Biochemist: The target is a cyclic nucleotide-binding domain-containing protein from Nocardioidaceae.

Target sequence: MSDTDHDLAALPGIGTLPAQTLRRVSELGRSLRIPADWTPIHQSEPADKAYLVLSGHLDVVRDGERVARLGPGSLAGEMGLVDHRLRNARLTTTDPVRVLAWTKEDFARLRRDLPDFDEHVRHVAQDRHHDNAS

Starting minibinder: SEEEIDELEEIINDVGELLERNRRDPRVRRARRIQQRFAGSEDDDELDDEAIEELEELLDEVDDDESESDREVKRIIRLIIRYRRLRRRLR

Backbone model:
């Protein structure tokens, strides 16, 4: 069991998923340590990756303005097809951030193969839209 | 390509570890300020060239001393430059 598996179990929301689901989520992902004051991937084009925040916060910046701050347990990136606020936005950091990253293909595979994970992702996307944070 | 995106992420990991270890070094803080001032410029070739130029000037200012600190500072700056060049190719 990797350190990433332990990190996932401690996260709010996603940490309540079954251990074997978290193992699969972790196995297909890549851990990244993003330094402070960094813009790892521009969201506008192409949206090829999904990210899960393990520690720290990702700031979502659009038109020079921070429009969201994503803490541990938050999903970002390719799931932008379900959260339109992240399109045409940059993900940036003010403090060091650890994330788990997946390709678009691997993220789609996780959602297909793991119903609990897919339900979690859909729930997160629904809450962002329903919460009328916009 | 997916291989180039993977390389970019490996660079981010490498520089992240080095930045943490050296976060108080004035030269590292200067490199971070350059990177932040040009944040979002990775899609503009002229601004990207300016960022790389400033980082190269900073690299030239670091002594060729054998200290581990000098070596790590140089590695940080070189990784940031490589990061920017790789992102340019991915556009």

Every structure and every effect on binding discussed here is computed rather than measured.

What would you expect the binder mutations Ile5Leu and Glu17Trp to do to binding, if anything?

Structural biologist: They are predicted to weaken it, so the starting design stays the reference. In helix 1, Ile5 only grazes the target's Asp48 and Lys49, and Glu17 its Arg33. The variant cannot be placed reliably on the target, so contacts don't explain the loss, and neither mutation can be singled out.

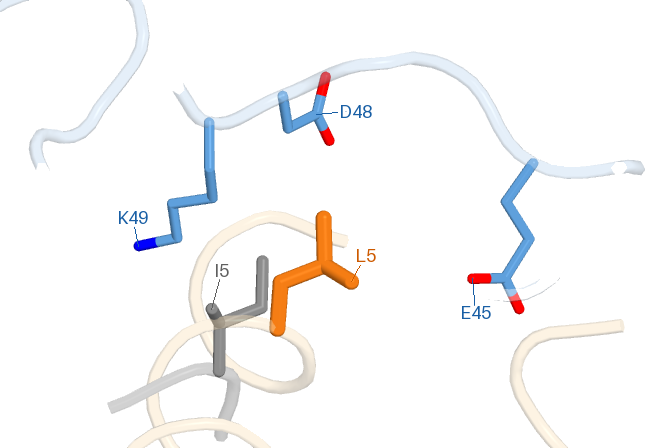
Ile5Leu near target Glu45, Asp48 and Lys49, with the old side chain gray, the new one orange and target residues blue. The close-ups each come from a single predicted structure, whose polar contacts are dashed; the text goes by what most predictions agree on, which may be fewer bonds.

Biochemist: Should Ile12Met be considered a downgrade from the reference?

Structural biologist: No, a predicted upgrade, and it becomes the reference. Ile12, in helix 1, rests against the target's Ile34 and Pro40. Methionine keeps both and also reaches Leu32, Pro35 and Trp38, so its longer, flexible chain seems to fill this hydrophobic patch better. The binder's Tyr83 also gains a hydrogen bond to target Trp38.

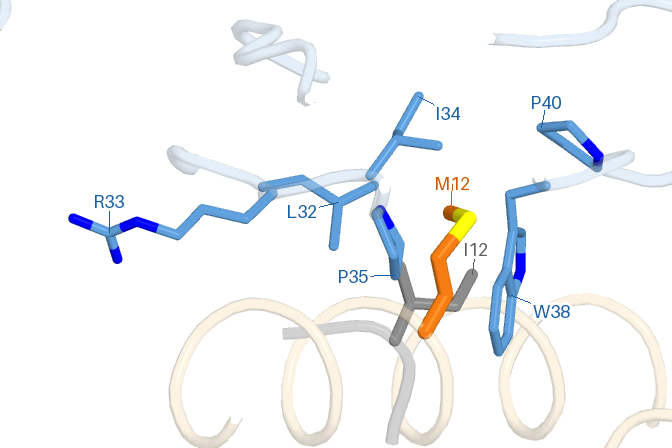
Ile12Met among target Leu32, Ile34, Pro35, Trp38 and Pro40.

Biochemist: Would Met12Arg be a step backward?

Structural biologist: Yes, predicted binding worsens sharply, so methionine stays. No dependable pose emerges for the variant. Arginine is long and flexible too, but it would presumably bury a charge among the nonpolar target residues that surround Met12.

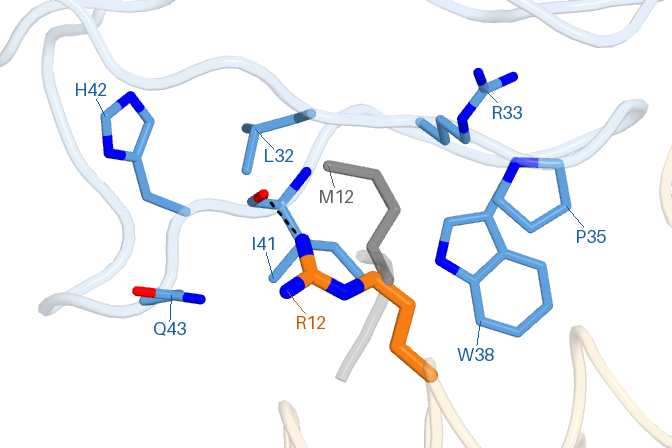
Met12Arg with target Leu32, Pro35, Trp38 and Ile41.

Biochemist: Is the Asp43Glu variant expected to bind less well than the reference?

Structural biologist: Yes, weaker binding is predicted, and Asp43 stays. This loop residue skims the target's Gln43, while glutamate skims His42 and Gln43. The charge is unchanged, and such faint contacts don't account for the result.

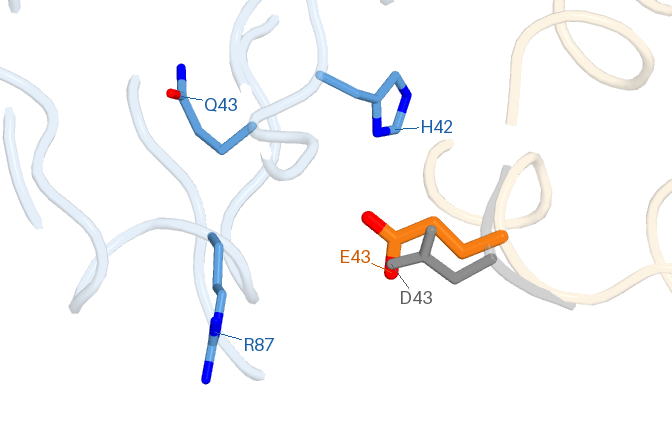
Asp43Glu near target His42, Gln43 and Arg87, with the old binder laid onto the new pose.

Biochemist: Give me a call on Val15Glu with Glu20Arg: keep, cut or indifferent?

Structural biologist: Cut; modelled binding is far worse. Both sit in helix 1, where Val15 nestles against the target's Pro35 and Trp38, and Glu20 has no lasting partner. The variant's placement is uncertain. I suspect a carboxylate is unwelcome against those rings, but the two mutations aren't separated.

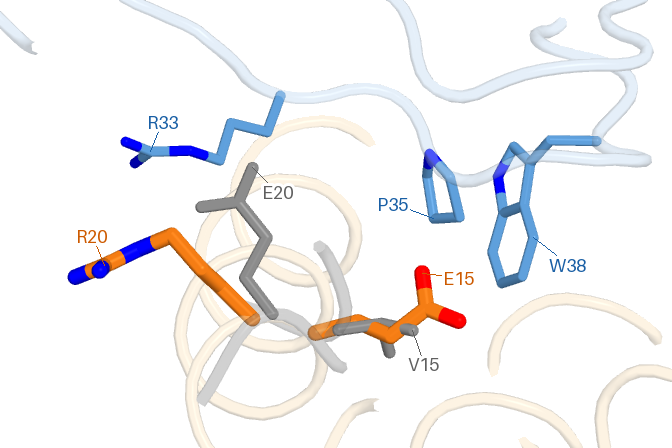
Val15Glu and Glu20Arg near target Arg33, Pro35 and Trp38, with the variant laid onto the earlier design's pose.

Biochemist: What would you expect from Gly40Leu with Leu90Met?

Structural biologist: Probably no change in predicted binding, so neither is carried forward. The binder's Gly40, in a loop, lies at the fringe of target Thr39 and Arg90. Leucine there hydrogen-bonds to Arg90 through its backbone, without evident benefit. Binder position 90, in helix 4, makes no consistent contact with either side chain.

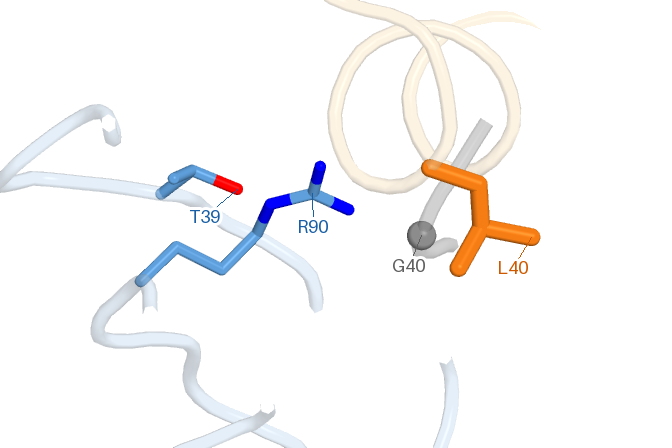
Gly40Leu beside target Thr39 and Arg90.

Biochemist: Is the variant with Gln35Glu and Glu42Leu a downgrade?

Structural biologist: Yes, a predicted downgrade, and the reference stands. Gln35 in helix 2 brushes the target's Asp37 and Trp38, and Glu42 in the loop brushes its Thr39 and Arg90. Neither replacement holds a contact. Some contacts form elsewhere, but binder Val15 leaves target Pro35, and binder Tyr83 loses its hydrogen bond to Trp38. That rearrangement may be the cost, whichever mutation causes it.

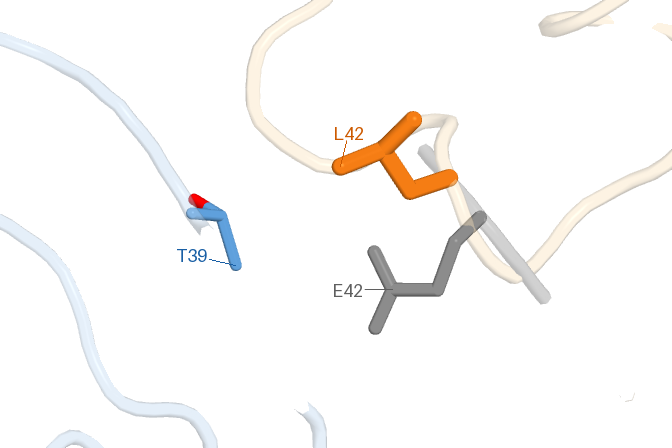
Glu42Leu near target Thr39, with the old binder laid onto the new pose.

Biochemist: Would Gln36Arg with Ala39Arg set the binder back?

Structural biologist: No, it is a predicted step forward, and both join the reference. Gln36, in helix 2, already leans on the target's Asp37, which Ala39 in the following loop scarcely reaches. Each arginine packs against Asp37 and forms a salt bridge with it, and Arg39 also meets target Thr92. Positive charge around that carboxylate likely explains the gain, though the credit belongs to the pair.

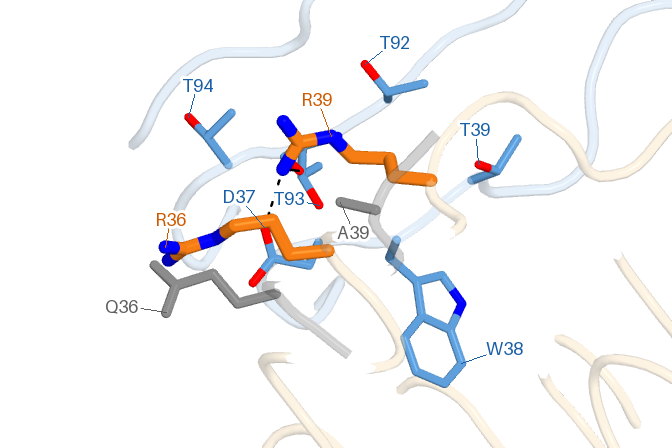
Gln36Arg and Ala39Arg with target Asp37, Trp38, Thr92 and Thr94.

Biochemist: Is the variant with Arg32Leu and Arg39Phe expected to bind less well than the reference?

Structural biologist: Yes, much weaker binding is predicted, so both arginines stay. Arg32, in helix 2, forms a salt bridge with the target's Asp37, touches Ala36 and hydrogen-bonds to the Thr94 backbone; leucine does none of this. Phe39 keeps target Thr92 but gives up Asp37. Withdrawing both charges from that aspartate plausibly does the damage, although binder Tyr83 also loses its hydrogen bond to target Trp38.

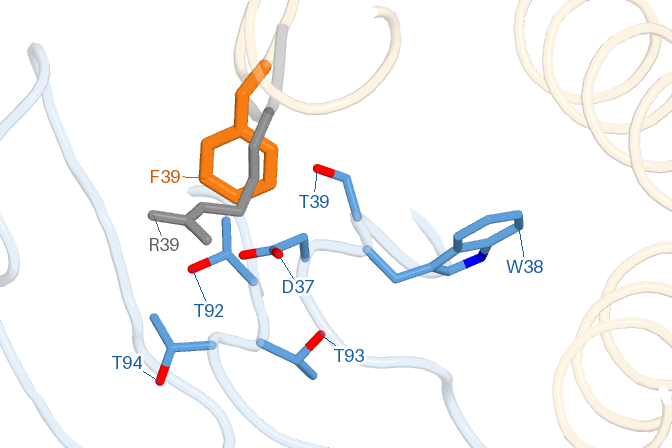
Arg39Phe with target Asp37, Trp38, Thr92 and Thr94.

Biochemist: Keep, cut or indifferent on Arg36Ile?

Structural biologist: Cut; computed binding worsens. Isoleucine still lies against the target's Asp37, but the salt bridge is gone. A short, branched hydrocarbon is probably a poorer neighbor for a carboxylate than a long, positively charged side chain.

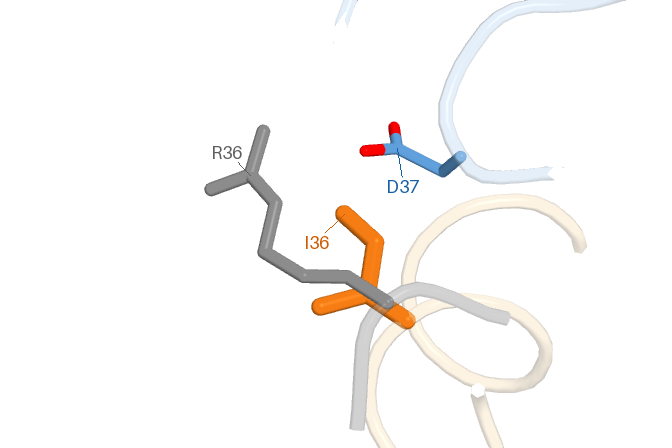
Arg36Ile beside target Asp37.

Biochemist: What should Val15Leu with Tyr83Asp do to binding?

Structural biologist: Probably nothing, by the prediction, so the reference is unchanged. Leu15 keeps the target's Trp38 but loses Pro35. In helix 4, Asp83 still touches Trp38, without tyrosine's hydrogen bonds to it and to the target's Thr39 backbone. Meanwhile binder Gln35 picks up Trp38 and the Asp37 backbone. That may compensate, or one mutation may mask the other.

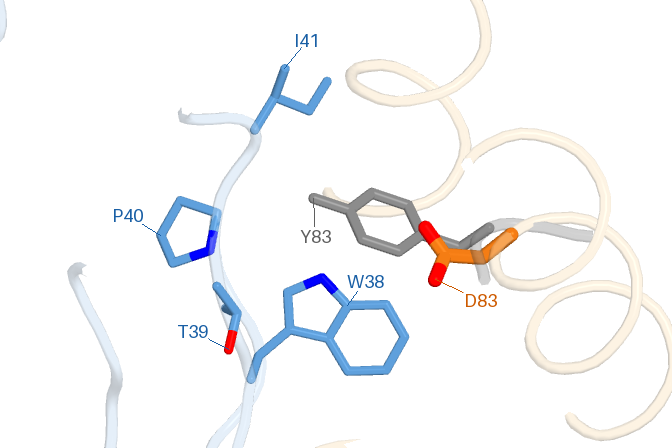
Tyr83Asp with target Trp38, Thr39, Pro40 and Ile41.

Biochemist: Should we count Arg32Val as a downgrade?

Structural biologist: No, essentially a lateral move in the prediction, and it isn't adopted. Valine hardly reaches the target's Asp37, giving up the salt bridge along with the Ala36 and Thr94 contacts. Perhaps the binder's Arg36 and Arg39 suffice for Asp37. That hints that the earlier Arg32Leu and Arg39Phe variant suffers from changing position 39, or from losing both charges together.

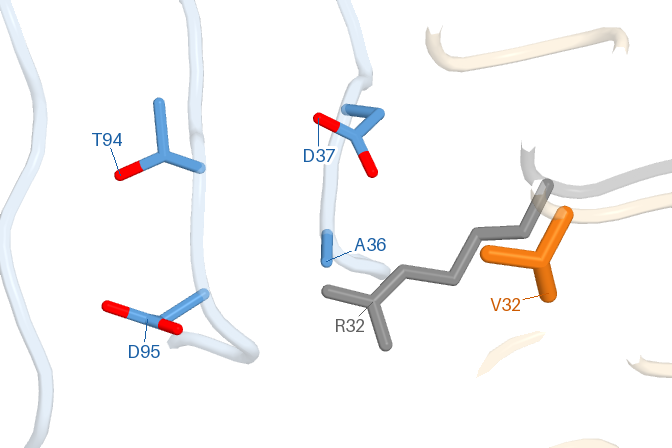
Arg32Val near target Ala36, Asp37, Thr94 and Asp95.

Biochemist: Would Arg36Lys be a step backward?

Structural biologist: No, in modelled binding it is more like standing still, and Arg36 remains. Lysine lies against the target's Asp37 without a defined salt bridge. Since isoleucine fares worse here, a flexible chain with a nearby positive charge may matter more than the exact pairing.

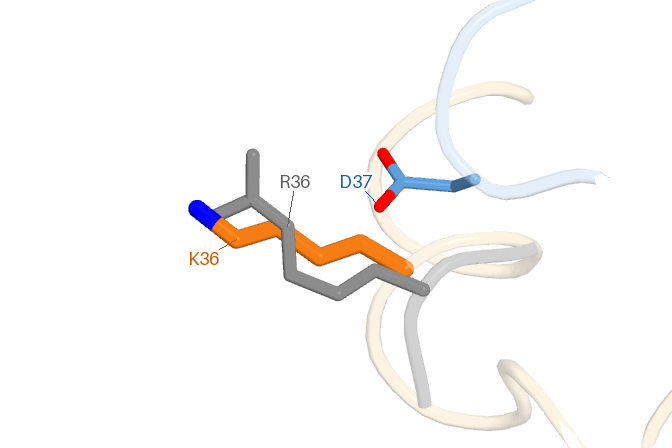
Arg36Lys beside target Asp37.

Biochemist: Would the Glu9Leu variant be expected to bind less well than the reference?

Structural biologist: No, better binding is predicted, and this becomes the reference. Glu9, in helix 1, forms salt bridges with the target's Arg30 and Lys49 and touches Leu32. Leucine packs against Leu32 and Lys49, while the binder's Glu10 takes over the bridge to Arg30. The design seems to gain nonpolar packing on the target's strands while a neighbor preserves a charge pair.

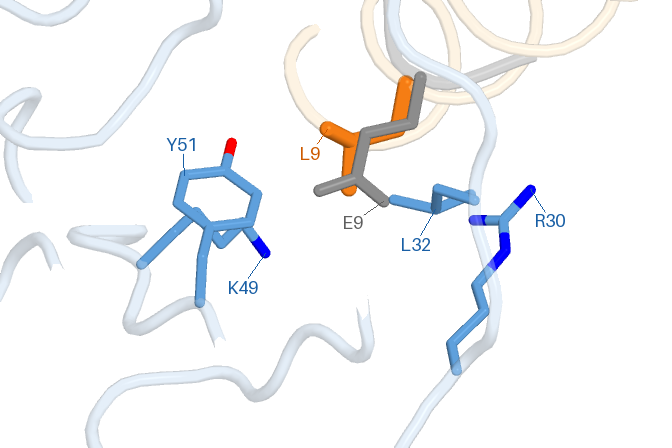
Glu9Leu among target Arg30, Leu32, Lys49 and Tyr51.

Biochemist: What is your call on Leu8Ile: keep, cut or indifferent?

Structural biologist: Cut; predicted binding falls steeply. Leu8, in helix 1, sits against the target's Ile41, and isoleucine loses that contact. Branching closer to the backbone may shorten its reach or disturb the helix's own packing, though the lost contact alone hardly explains so large a drop.

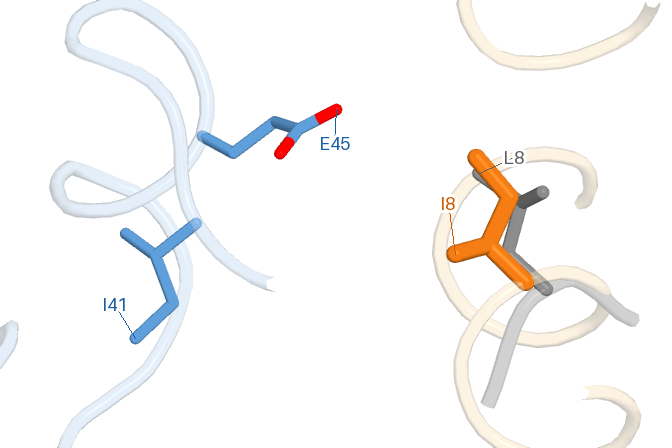
Leu8Ile near target Ile41 and Glu45.

Biochemist: What do you expect Gly16His to do to binding?

Structural biologist: It is predicted to weaken it, so glycine stays. Gly16, in helix 1, is just within reach of the target's Arg33 and Pro35. Histidine packs against Arg33, and other contacts appear elsewhere, so the contacts don't explain the predicted loss. A bulky ring may simply fit poorly where the helix passes close to the target.

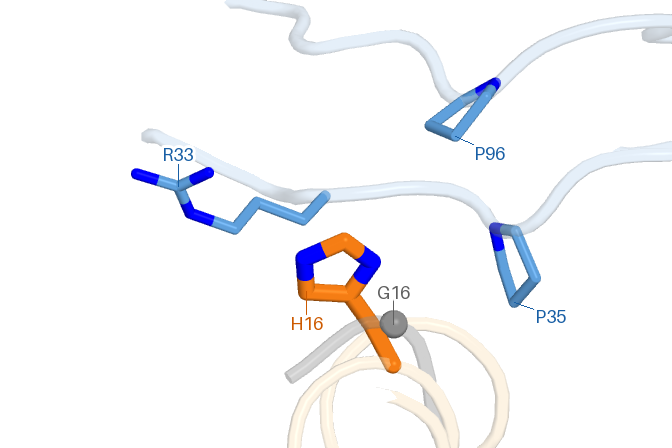
Gly16His near target Arg33, Pro35 and Pro96.

Biochemist: Is Tyr83Leu a downgrade from the reference?

Structural biologist: Yes, a predicted downgrade, and tyrosine is retained. Tyr83 packs against the target's Trp38 and hydrogen-bonds to it and to the Thr39 and Ile41 backbone. Leucine keeps only the packing, and binder Met12, Val15 and Leu19 lose target Pro40, Trp38 and Pro35, respectively. Aspartate is tolerated here alongside Val15Leu without such hydrogen bonds, so the cause may be lost polarity or the loosening of helix 1.

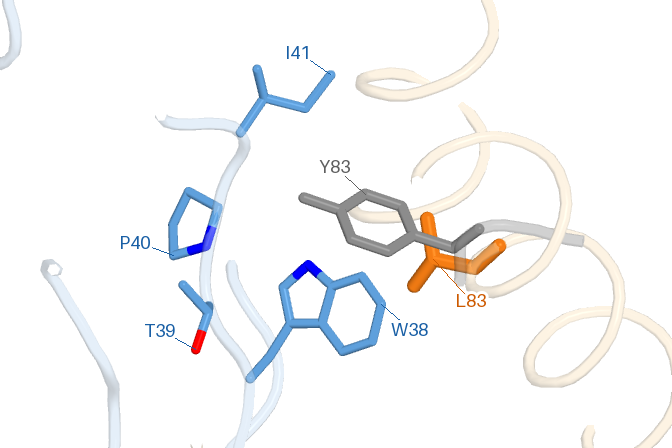
Tyr83Leu with target Trp38, Thr39, Pro40 and Ile41.

Biochemist: Which design comes out best overall?

Structural biologist: The one carrying Glu9Leu, Ile12Met, Gln36Arg and Ala39Arg. It is predicted to bind far better than the start, with a confidently modelled interface.

Final sequence: SEEEIDELLEIMNDVGELLERNRRDPRVRRARRIQRRFRGSEDDDELDDEAIEELEELLDEVDDDESESDREVKRIIRLIIRYRRLRRRLR

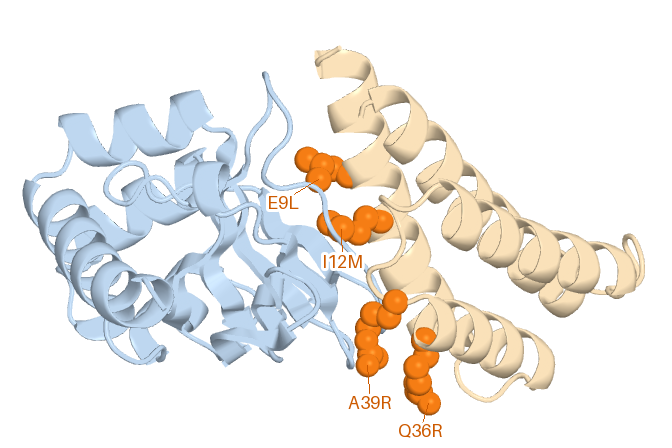
The final complex, with the target pale blue, the binder pale orange and the side chains that differ from the start as orange spheres.

Biochemist: So what does this target want from a binder?

Structural biologist: The predictions favor a nonpolar face on helix 1. Leu8 meets the target's Ile41, Leu9 its Leu32 and Lys49, Met12 its Ile34, Trp38 and Pro40, and Val15 its Pro35 and Trp38. Polar contacts border that face, with Glu10 pairing with target Arg30 and Asn13 bonding to the target's Arg33 backbone. From helix 4, Ile80 and Tyr83 cover target Trp38, and the tyrosine adds hydrogen bonds.

They also favor long, positive side chains around the target's Asp37: arginine or lysine at binder position 36, together with arginine at 39. The binder's Arg32 looks dispensable while those positions hold arginines.

They argue against arginine at binder position 12, isoleucine at 8 or 36, histidine at 16, glutamate at 43 and leucine at 83. Less certainly, because the mutations come in pairs, they disfavor a charge at 15 and stripping the charges from 32 and 39 together. Shape seems to count as much as hydrophobicity, so even a conservative swap on the nonpolar face deserves caution.